Nanobody mutations at the surface of a response regulator receiver protein

The target was a response regulator receiver protein from Hyphomicrobiales bacteria, with this sequence: MAKRVLVVEDEMTIAMMIEDMLVDLGHEVVATAARLPSALEVAADGNLDFVILDVNLAGHQSFPVAAVLQQRGIPFAFATGYGPAGIDPAFAGRPVLTKPFTTADLAAVIESVG

Its binding site was a helical surface rich in methionine, bordered by acidic residues and a neighbouring loop. The binder was a nanobody that started from this sequence: QVQLVESGGALVQPGGSLRLSCAASGFTASIYINSWYRQAPGKEREWVAAIRTRRGSPSYEDSVKGRFTISRDDARNTVYLQMNSLKPEDTAVYYCARASLDYGRFGLYWGQGTQVTVSS

Predicted complex (target, then binder):
Amino acid sequence: MAKRVLVVEDEMTIAMMIEDMLVDLGHEVVATAARLPSALEVAADGNLDFVILDVNLAGHQSFPVAAVLQQRGIPFAFATGYGPAGIDPAFAGRPVLTKPFTTADLAAVIESVG
Amino acid sequence: QVQLVESGGALVQPGGSLRLSCAASGFTASIYINSWYRQAPGKEREWVAAIRTRRGSPSYEDSVKGRFTISRDDARNTVYLQMNSLKPEDTAVYYCARASLDYGRFGLYWGQGTQVTVSS
């Protein structure tokens, strides 16, 4: 089933690649956000089915965005270059995509939330 | 081994033009995103423009729209940045970057940079 996805990623080239992977999987990227304030705004107000959330967003931890998504009951997965270490224990058990990841890894995570 | 090599950086006067080249070698994936970034002294590296194989419409940072044009020559595996109406604030080291899916796994690769100086 097609999902409406927010991509939270500060590296524009990586965000575009993730978008292309999601479109290949039959999903829609409704927004991308590179900075914490815009990510918070879309997480609070957006019509979202799923979020890919980079842990480090331009030098800031993205856990405030995770808290908003959790409050709204919107599924999300973390993306990180360091694996699951360093993720706030409040979000233990959320899926983690370790960069670099494959399109198959991304598909499996999206299917697992639901 | 994959490699990105930038060329074409120079000293130019305000209002001038330059064309930067990014020659790519060793990449096997047909799906990629090629970007130009720039870094002025004492500043963070910033994204400038991107072109992608999936979607042909280039993207630009607001401050360069209408002045810069990114294009690609697939036969030569080269990406260009045409820079017109150059301003002193465009002075930076320009870096080519590519995100590419090799065996379905993406990677982000960088060139060494080419210096652009806009000064009277």

Residues were numbered sequentially along each chain, without an antibody numbering scheme. Initially, binder Ile33 in CDR1 lay against target Thr13, Met16 and Met17, while binder Ser35 and Tyr37 hydrogen-bonded to that threonine. The arginines of CDR2 faced target Glu19, Asp20 and Asp24, and CDR3 covered target Ile14, Met17, Met21 and the loop around Pro100.

All structures and binding effects here were calculated, and only experiments could confirm them. Each design was made from the best one so far, called the incumbent, and compared with it.

1. With p.Ser35Leu + p.Arg52Lys, the nanobody was predicted to bind much more weakly, and the starting design stayed. Binder Ser35 had offered a hydroxyl to target Thr13, while binder Arg52 had engaged target Met16, Glu19 and Asp20. Leucine lacks that hydroxyl and lysine has fewer hydrogen-bond donors than arginine, but no reliable complex emerged to test either explanation.

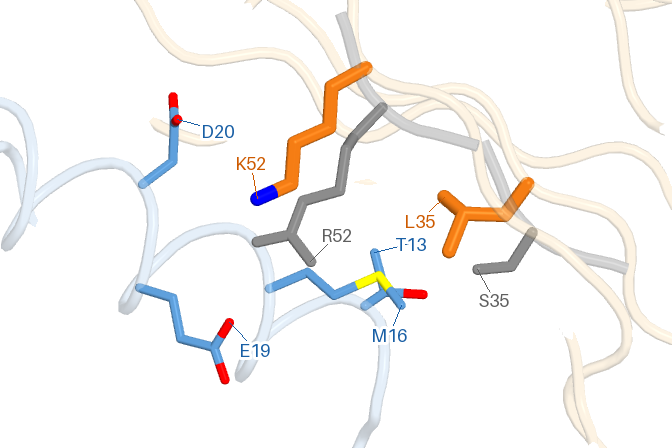
The mutations p.Ser35Leu + p.Arg52Lys, with old side chains gray, new ones orange, and target Thr13, Met16, Glu19 and Asp20 blue. Each close-up shows one of several predicted models, with close polar atoms joined by dashes; a bond that most other predictions lack is treated as absent in the text.

2. The pair p.Tyr32His + p.Ile33Leu was predicted to be strongly deleterious and was dropped. Binder Leu33 still met target Thr13 and Met16 but missed Met17, which binder His32 also no longer grazed. Binder Arg105 loosened its hold on the target loop as well. Poorer coverage of the central methionine may have contributed.

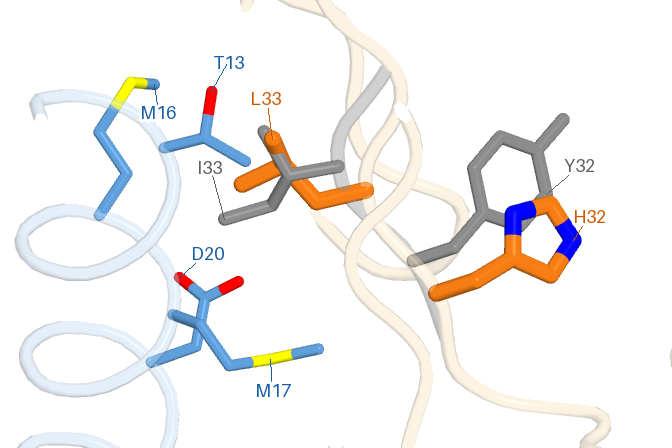
The mutations p.Tyr32His + p.Ile33Leu beside target Thr13, Met16, Met17 and Asp20.

3. For p.Arg105Leu + p.Phe106Tyr, predicted affinity increased, giving a new incumbent. Binder Arg105 had hydrogen-bonded to the backbone of target Pro100, whereas leucine rested against target Phe101, a plausible hydrophobic match. Binder Tyr106, however, met only target Pro100, where phenylalanine had reached target Ile14, Met17, Met21, Lys99 and Phe101. The contacts thus did not fully explain the gain.

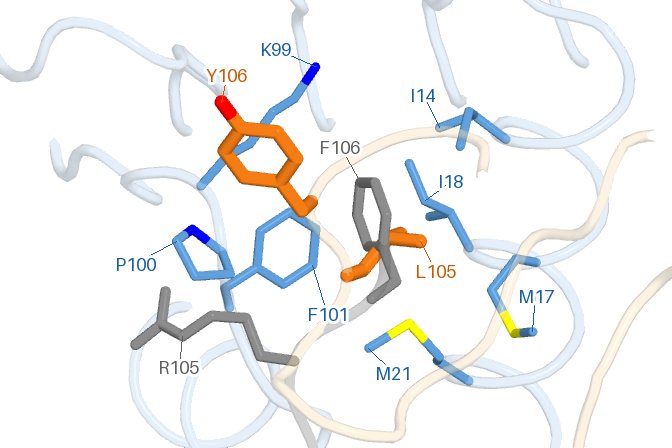
The mutations p.Arg105Leu + p.Phe106Tyr near target Ile14, Met21, Pro100 and Phe101, with the old binder overlaid on the new pose.

4. The single mutation p.Ile31Arg was predicted to be damaging and was not kept. Binder Ile31 had only brushed target Met17 and Asp24. Arginine formed a salt bridge with that aspartate, but binder Leu108 lost contact with target Ile14. An ion pair at the rim, competing with water, may have been worth less than the lost packing.

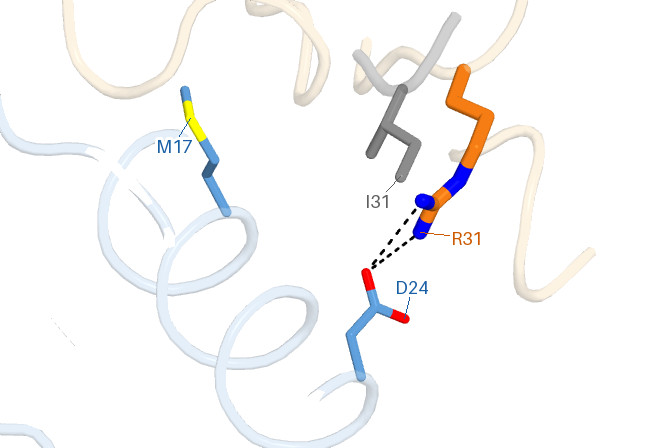
The mutation p.Ile31Arg with target Met17 and Asp24.

5. A design carrying p.Tyr32Phe + p.Ser35His was predicted to bind far worse than the incumbent. Binder Tyr32 had been marginal to the interface, whereas binder Ser35 had bonded directly to target Thr13. A histidine ring might have crowded that spot, although the modelled complex was too uncertain to show it.

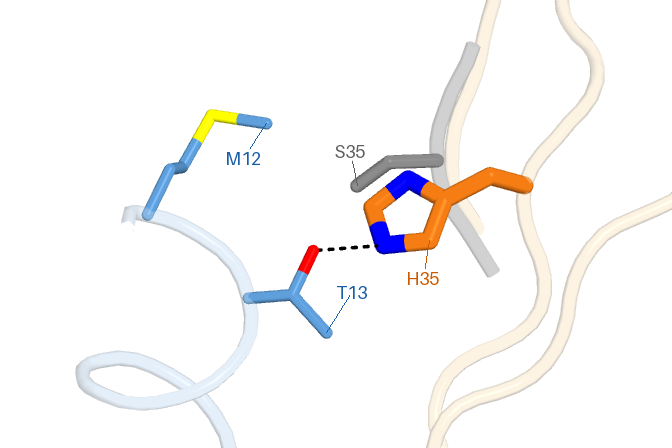
The mutation p.Ser35His near target Met12 and Thr13.

6. Predicted affinity after p.Arg55Lys + p.Gly104Ile decreased sharply. Binder Arg55 had paired with target Glu19 in the incumbent, and binder Gly104 had skimmed target Phe101 and Thr102. Neither replacement made a lasting contact, and binder Leu105 came away from target Phe101. A branched residue in place of flexible glycine could have reshaped CDR3.

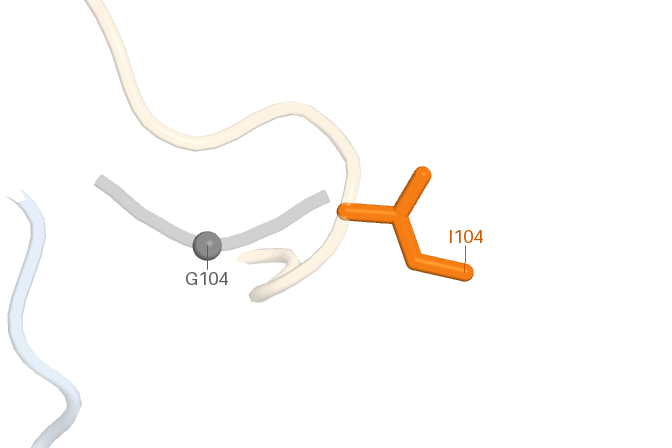
The mutation p.Gly104Ile, with the old binder overlaid on the new pose and no target residue near enough to draw.

7. The combination p.Gly104Leu + p.Leu105Ile was predicted to be highly damaging. Binder Leu104 only grazed the target loop, and binder Ile105 traded leucine's packing against target Phe101 for a glancing contact with target Pro100. Hydrophobic side chains apparently offered little unless the loop could seat them.

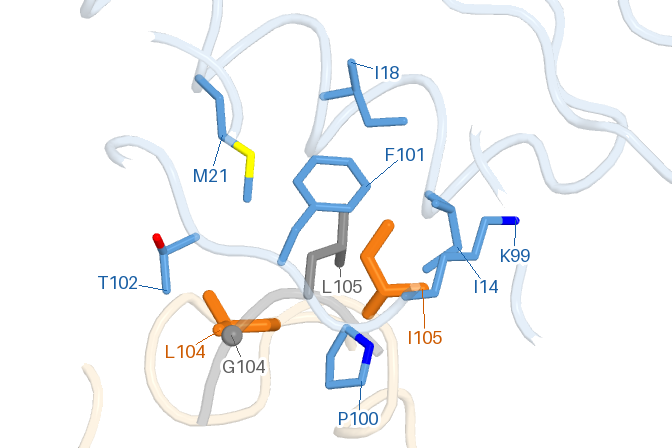
The mutations p.Gly104Leu + p.Leu105Ile beside target Pro100, Phe101 and Thr102.

8. With p.Ser35Asp + p.Leu108Asn, binding was predicted to be much weaker. Binder Asp35 preserved the hydrogen bond to target Thr13, but binder Asn108 lost leucine's contacts with target Glu11 and Ile14. Binder Tyr37 also let go of that glutamate. Both a partly buried charge and the loss of nonpolar surface were plausible costs.

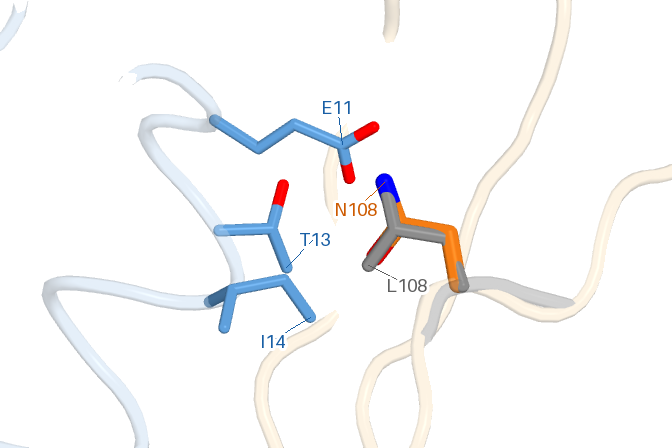
The mutation p.Leu108Asn with target Glu11, Thr13 and Ile14.

9. The mutations p.Ser35His + p.Arg52Lys were predicted to be severely deleterious. They replaced the binder serine bonded to target Thr13 and the arginine bridging target Glu19 and Asp20. As in design 1, changing both positions left the nanobody without a dependable placement, so their effects could not be separated.

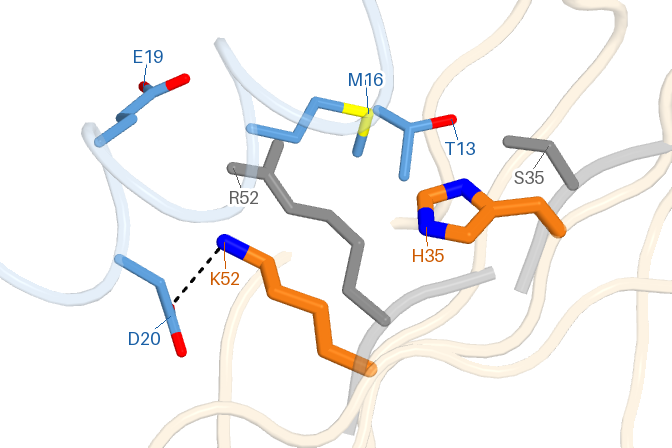
The mutations p.Ser35His + p.Arg52Lys near target Thr13, Met16, Glu19 and Asp20.

10. The pair p.Arg54Gln + p.Tyr106Leu was predicted to be neutral, leaving design 3 as the incumbent. Binder Gln54 made a hydrogen bond to target Asp24 in place of a salt bridge. Binder Leu106 moved from target Pro100 onto Ile14, Met17, Met21 and Phe101, with a backbone hydrogen bond to the last. Broader packing may have offset the lost charge pairing.

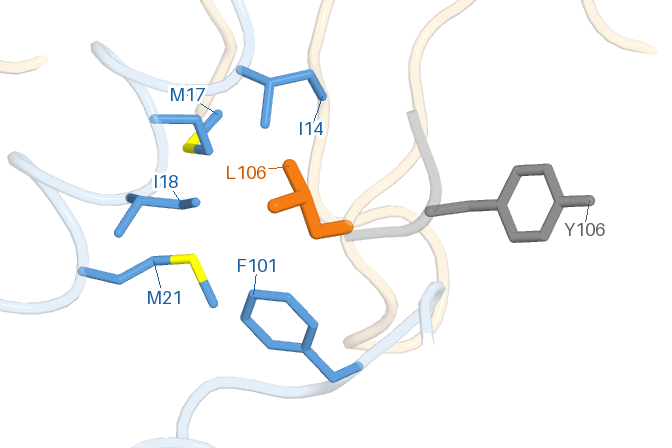
The mutation p.Tyr106Leu among target Ile14, Met17, Met21 and Phe101, with the old binder overlaid on the new pose.

11. With p.Ala99Val alone, the nanobody was predicted to bind more tightly, and the mutation was carried forward. Binder Ala99 had reached only target Met17, while valine also met target Thr13 and Ile14. Its extra methyl groups probably filled space against the helix without burying a polar group. Elsewhere, binder Arg55 gained a salt bridge to target Asp20, and binder Leu108 left target Thr13.

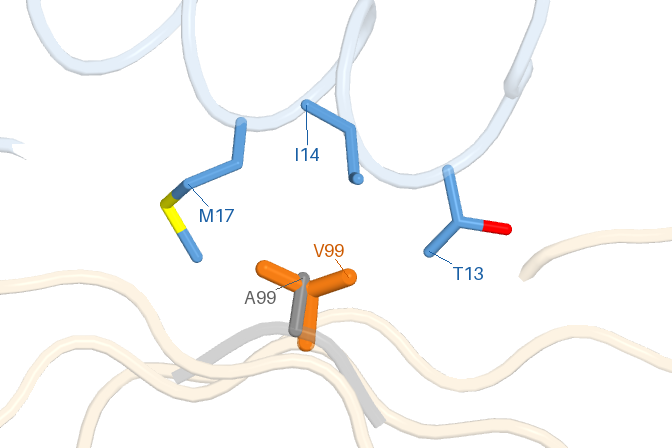
The mutation p.Ala99Val against target Thr13, Ile14 and Met17.

12. The combination p.Arg55Gly + p.Gly107Ala was predicted to be tolerated, without displacing the incumbent. Glycine gave up binder Arg55's salt bridge to target Asp20 and its contact with target Val23, while binder position 107 stayed off the target. Binder Arg52 now leaned on that aspartate, perhaps making the second arginine dispensable.

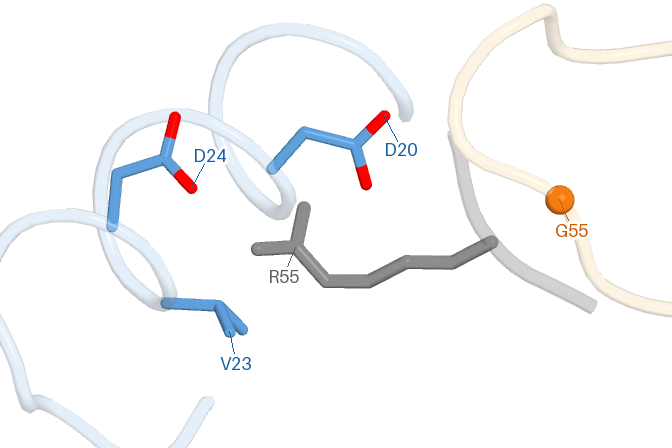
The mutation p.Arg55Gly near target Asp20, Val23 and Asp24.

13. For p.Arg54His + p.Arg55Lys, predicted affinity was essentially unchanged, and neither mutation was kept. Binder His54 hydrogen-bonded to target Asp20 where arginine had paired with target Asp24, and binder Lys55 found no stable partner. These outer salt bridges again seemed expendable, which cast suspicion on the glycine mutation in design 6.

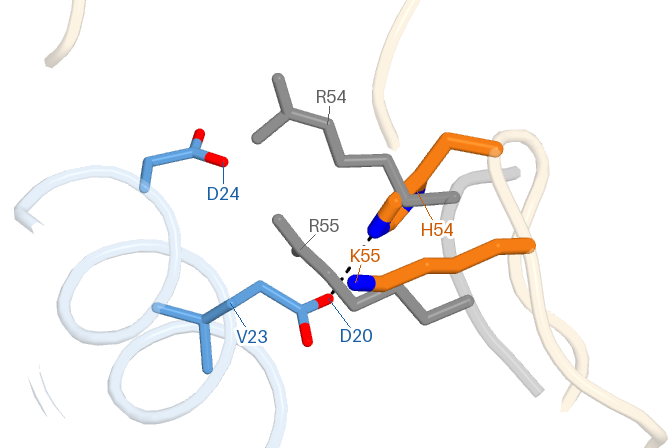
The mutations p.Arg54His + p.Arg55Lys with target Asp20, Val23 and Asp24.

14. A design with p.Ser35Asn + p.Ser59His was predicted to bind much worse. Binder Asn35 still bonded to target Thr13, but binder Ile33 lost that threonine and binder Val99 lost target Ile14. Binder His59 gave up a faint contact with target Met16. The larger amide may have preserved its own hydrogen bond while disturbing the packing around it.

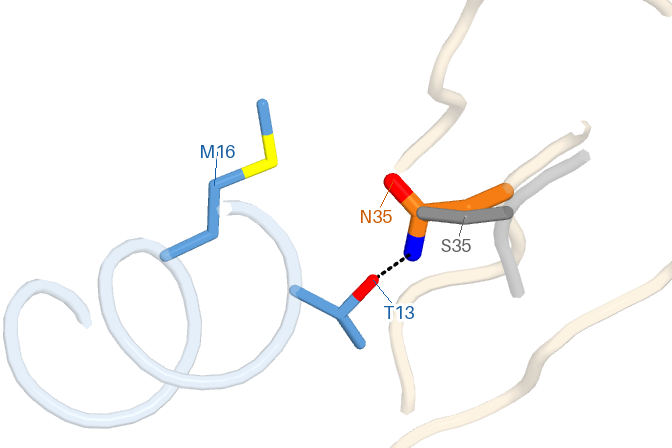
The mutation p.Ser35Asn beside target Thr13 and Met16.

15. The mutations p.Ser100Thr + p.Gly107Ser were predicted to be beneficial, and this design became the incumbent. Binder Thr100 merely brushed target Met17, as serine had, and binder Ser107 made no persistent contact. Binder Arg52 even lost its bonds to target Glu19 and the Met16 backbone. The contacts did not explain the gain, though a stiffer CDR3 was one possibility.

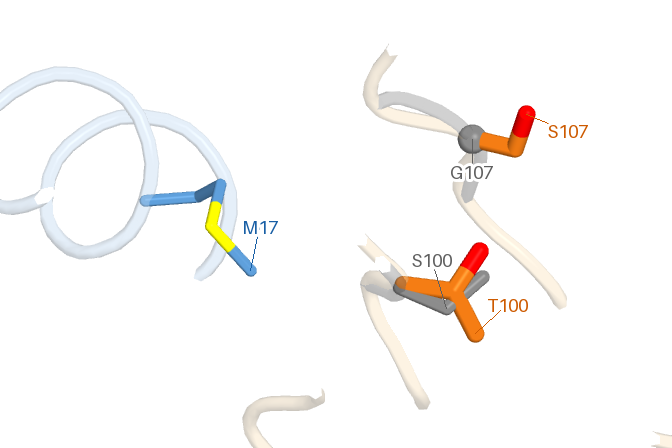
The mutations p.Ser100Thr + p.Gly107Ser with target Met17.

16. With p.Arg52Gly + p.Val99Gln, predicted affinity decreased steeply, and no trustworthy binding geometry was found. Glycine removed the binder side chain that had covered target Met16 and paired with Asp20. Glutamine put a longer, polar group where valine had fitted against target Thr13, Ile14 and Met17. Either change could have been costly.

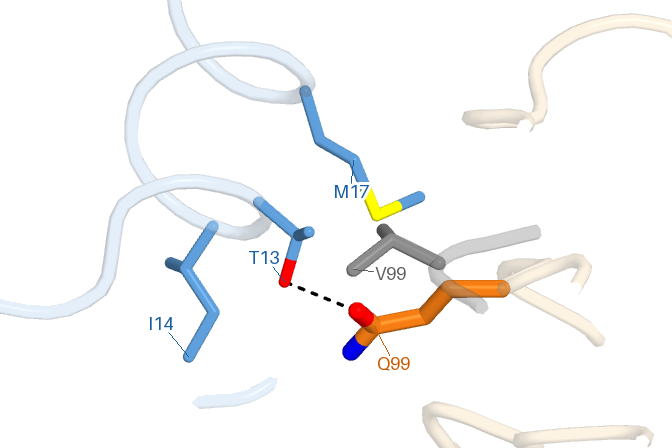
The mutation p.Val99Gln near target Thr13, Ile14 and Met17.

17. The pair p.Gly104Lys + p.Tyr106Met was predicted to be very damaging. Binder Gly104 had by now been hydrogen-bonding to target Thr103, and lysine kept only the backbone-to-backbone part of that interaction. Binder Met106 exchanged target Met21 and Pro100 for Met17 and Ile18, and bonded to the backbone of target Phe101. These shifts hardly explained so large a loss, which may have reflected a need for glycine's flexibility.

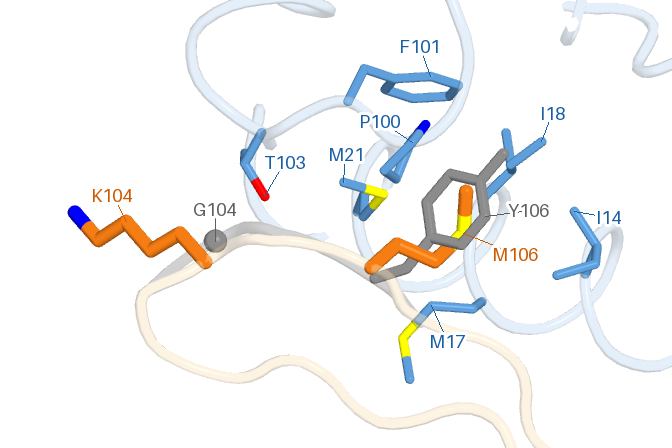
The mutations p.Gly104Lys + p.Tyr106Met among target Ile14, Met17, Met21, Phe101 and Thr103.

18. After p.Ile33Leu + p.Gly104Asn, the nanobody was predicted to bind far more weakly, and its position on the target was uncertain. Binder Ile33 had covered target Thr13, Met16 and Met17, and binder Gly104 had bonded to target Thr103. Leucine at 33 and replacements at 104 had each accompanied earlier losses, so both remained suspect.

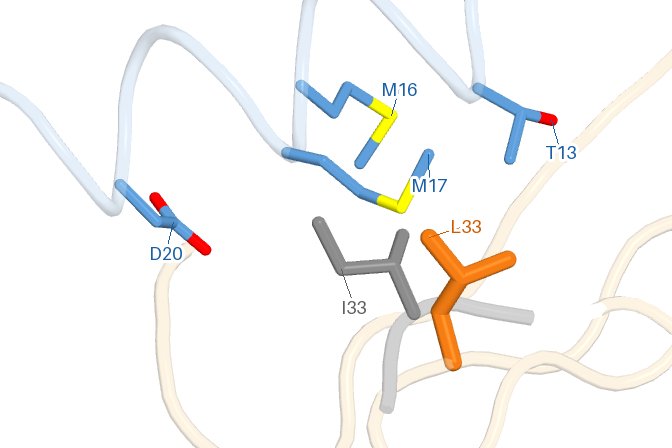
The mutation p.Ile33Leu beside target Thr13, Met16, Met17 and Asp20.

19. The combination p.Ile33Val + p.Ala50Phe was predicted to be neutral, and the incumbent stayed. Binder Val33 retained target Thr13, Met16 and Met17, suggesting that the beta branching it shares with isoleucine suited this spot. Binder Phe50 reached target Met12 as well as Met16, but binder Leu108 lost target Ile14, possibly cancelling any benefit.

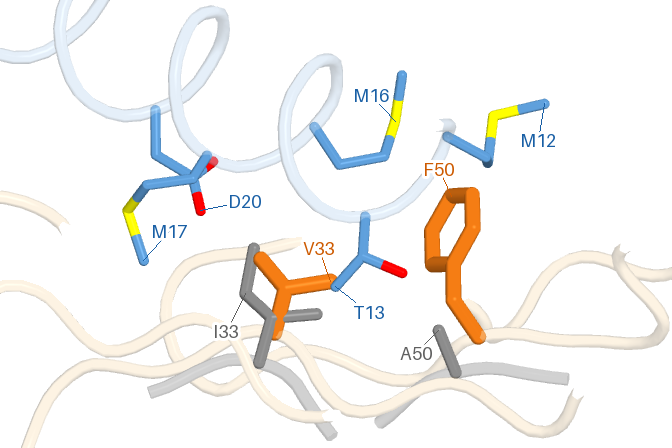
The mutations p.Ile33Val + p.Ala50Phe with target Met12, Thr13, Met16 and Met17.

The best overall was design 15, which was predicted to bind far better than the start and had a confidently modelled interface. It carried p.Ala99Val + p.Ser100Thr + p.Arg105Leu + p.Phe106Tyr + p.Gly107Ser, giving this sequence: QVQLVESGGALVQPGGSLRLSCAASGFTASIYINSWYRQAPGKEREWVAAIRTRRGSPSYEDSVKGRFTISRDDARNTVYLQMNSLKPEDTAVYYCARVTLDYGLYSLYWGQGTQVTVSS

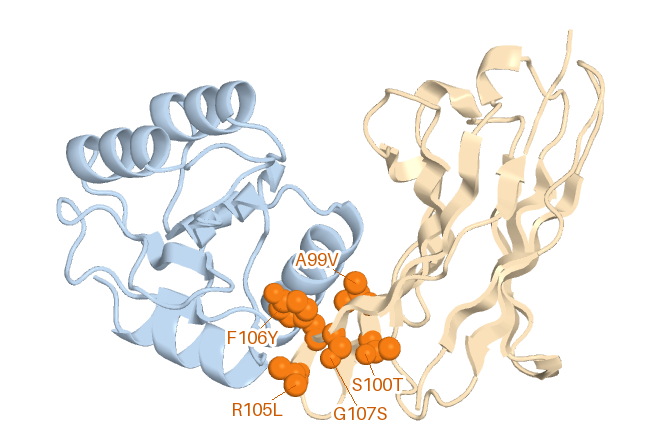
The whole final complex, with the target pale blue, the binder pale orange and the side chains changed from the start as orange spheres.

Overall, the predictions favored closely fitted nonpolar side chains over the target helix and its adjacent loop. Binder position 33 appeared to suit isoleucine or valine against target Met16 and Met17. Valine at binder position 99, against target Thr13, Ile14 and Met17, gave the only gain traceable to a single mutation. Binder Leu101, Leu105, Tyr106 and Leu108 extended this cover across target Ile14, Met21, Pro100 and Phe101, and leucine at 106 was tolerated in one pairing. Binder Thr100 and Ser107 were favored together, for reasons the contacts left open.

For polar contacts, the predictions favored a small serine at binder position 35 facing target Thr13, beside binder Tyr37, and arginine at 52 facing target Asp20. They also favored glycine at binder position 104, next to target Thr103. Every design that replaced Ser35, Arg52 or Gly104 was predicted to bind much worse, although each carried a second mutation. Those replacements were the main things to avoid, along with leucine at binder position 33, polar amides at 99 or 108, and arginine at 31. Binder positions 54 and 55 were more forgiving, suggesting that fit at the centre of this site mattered more than extra salt bridges at its edge.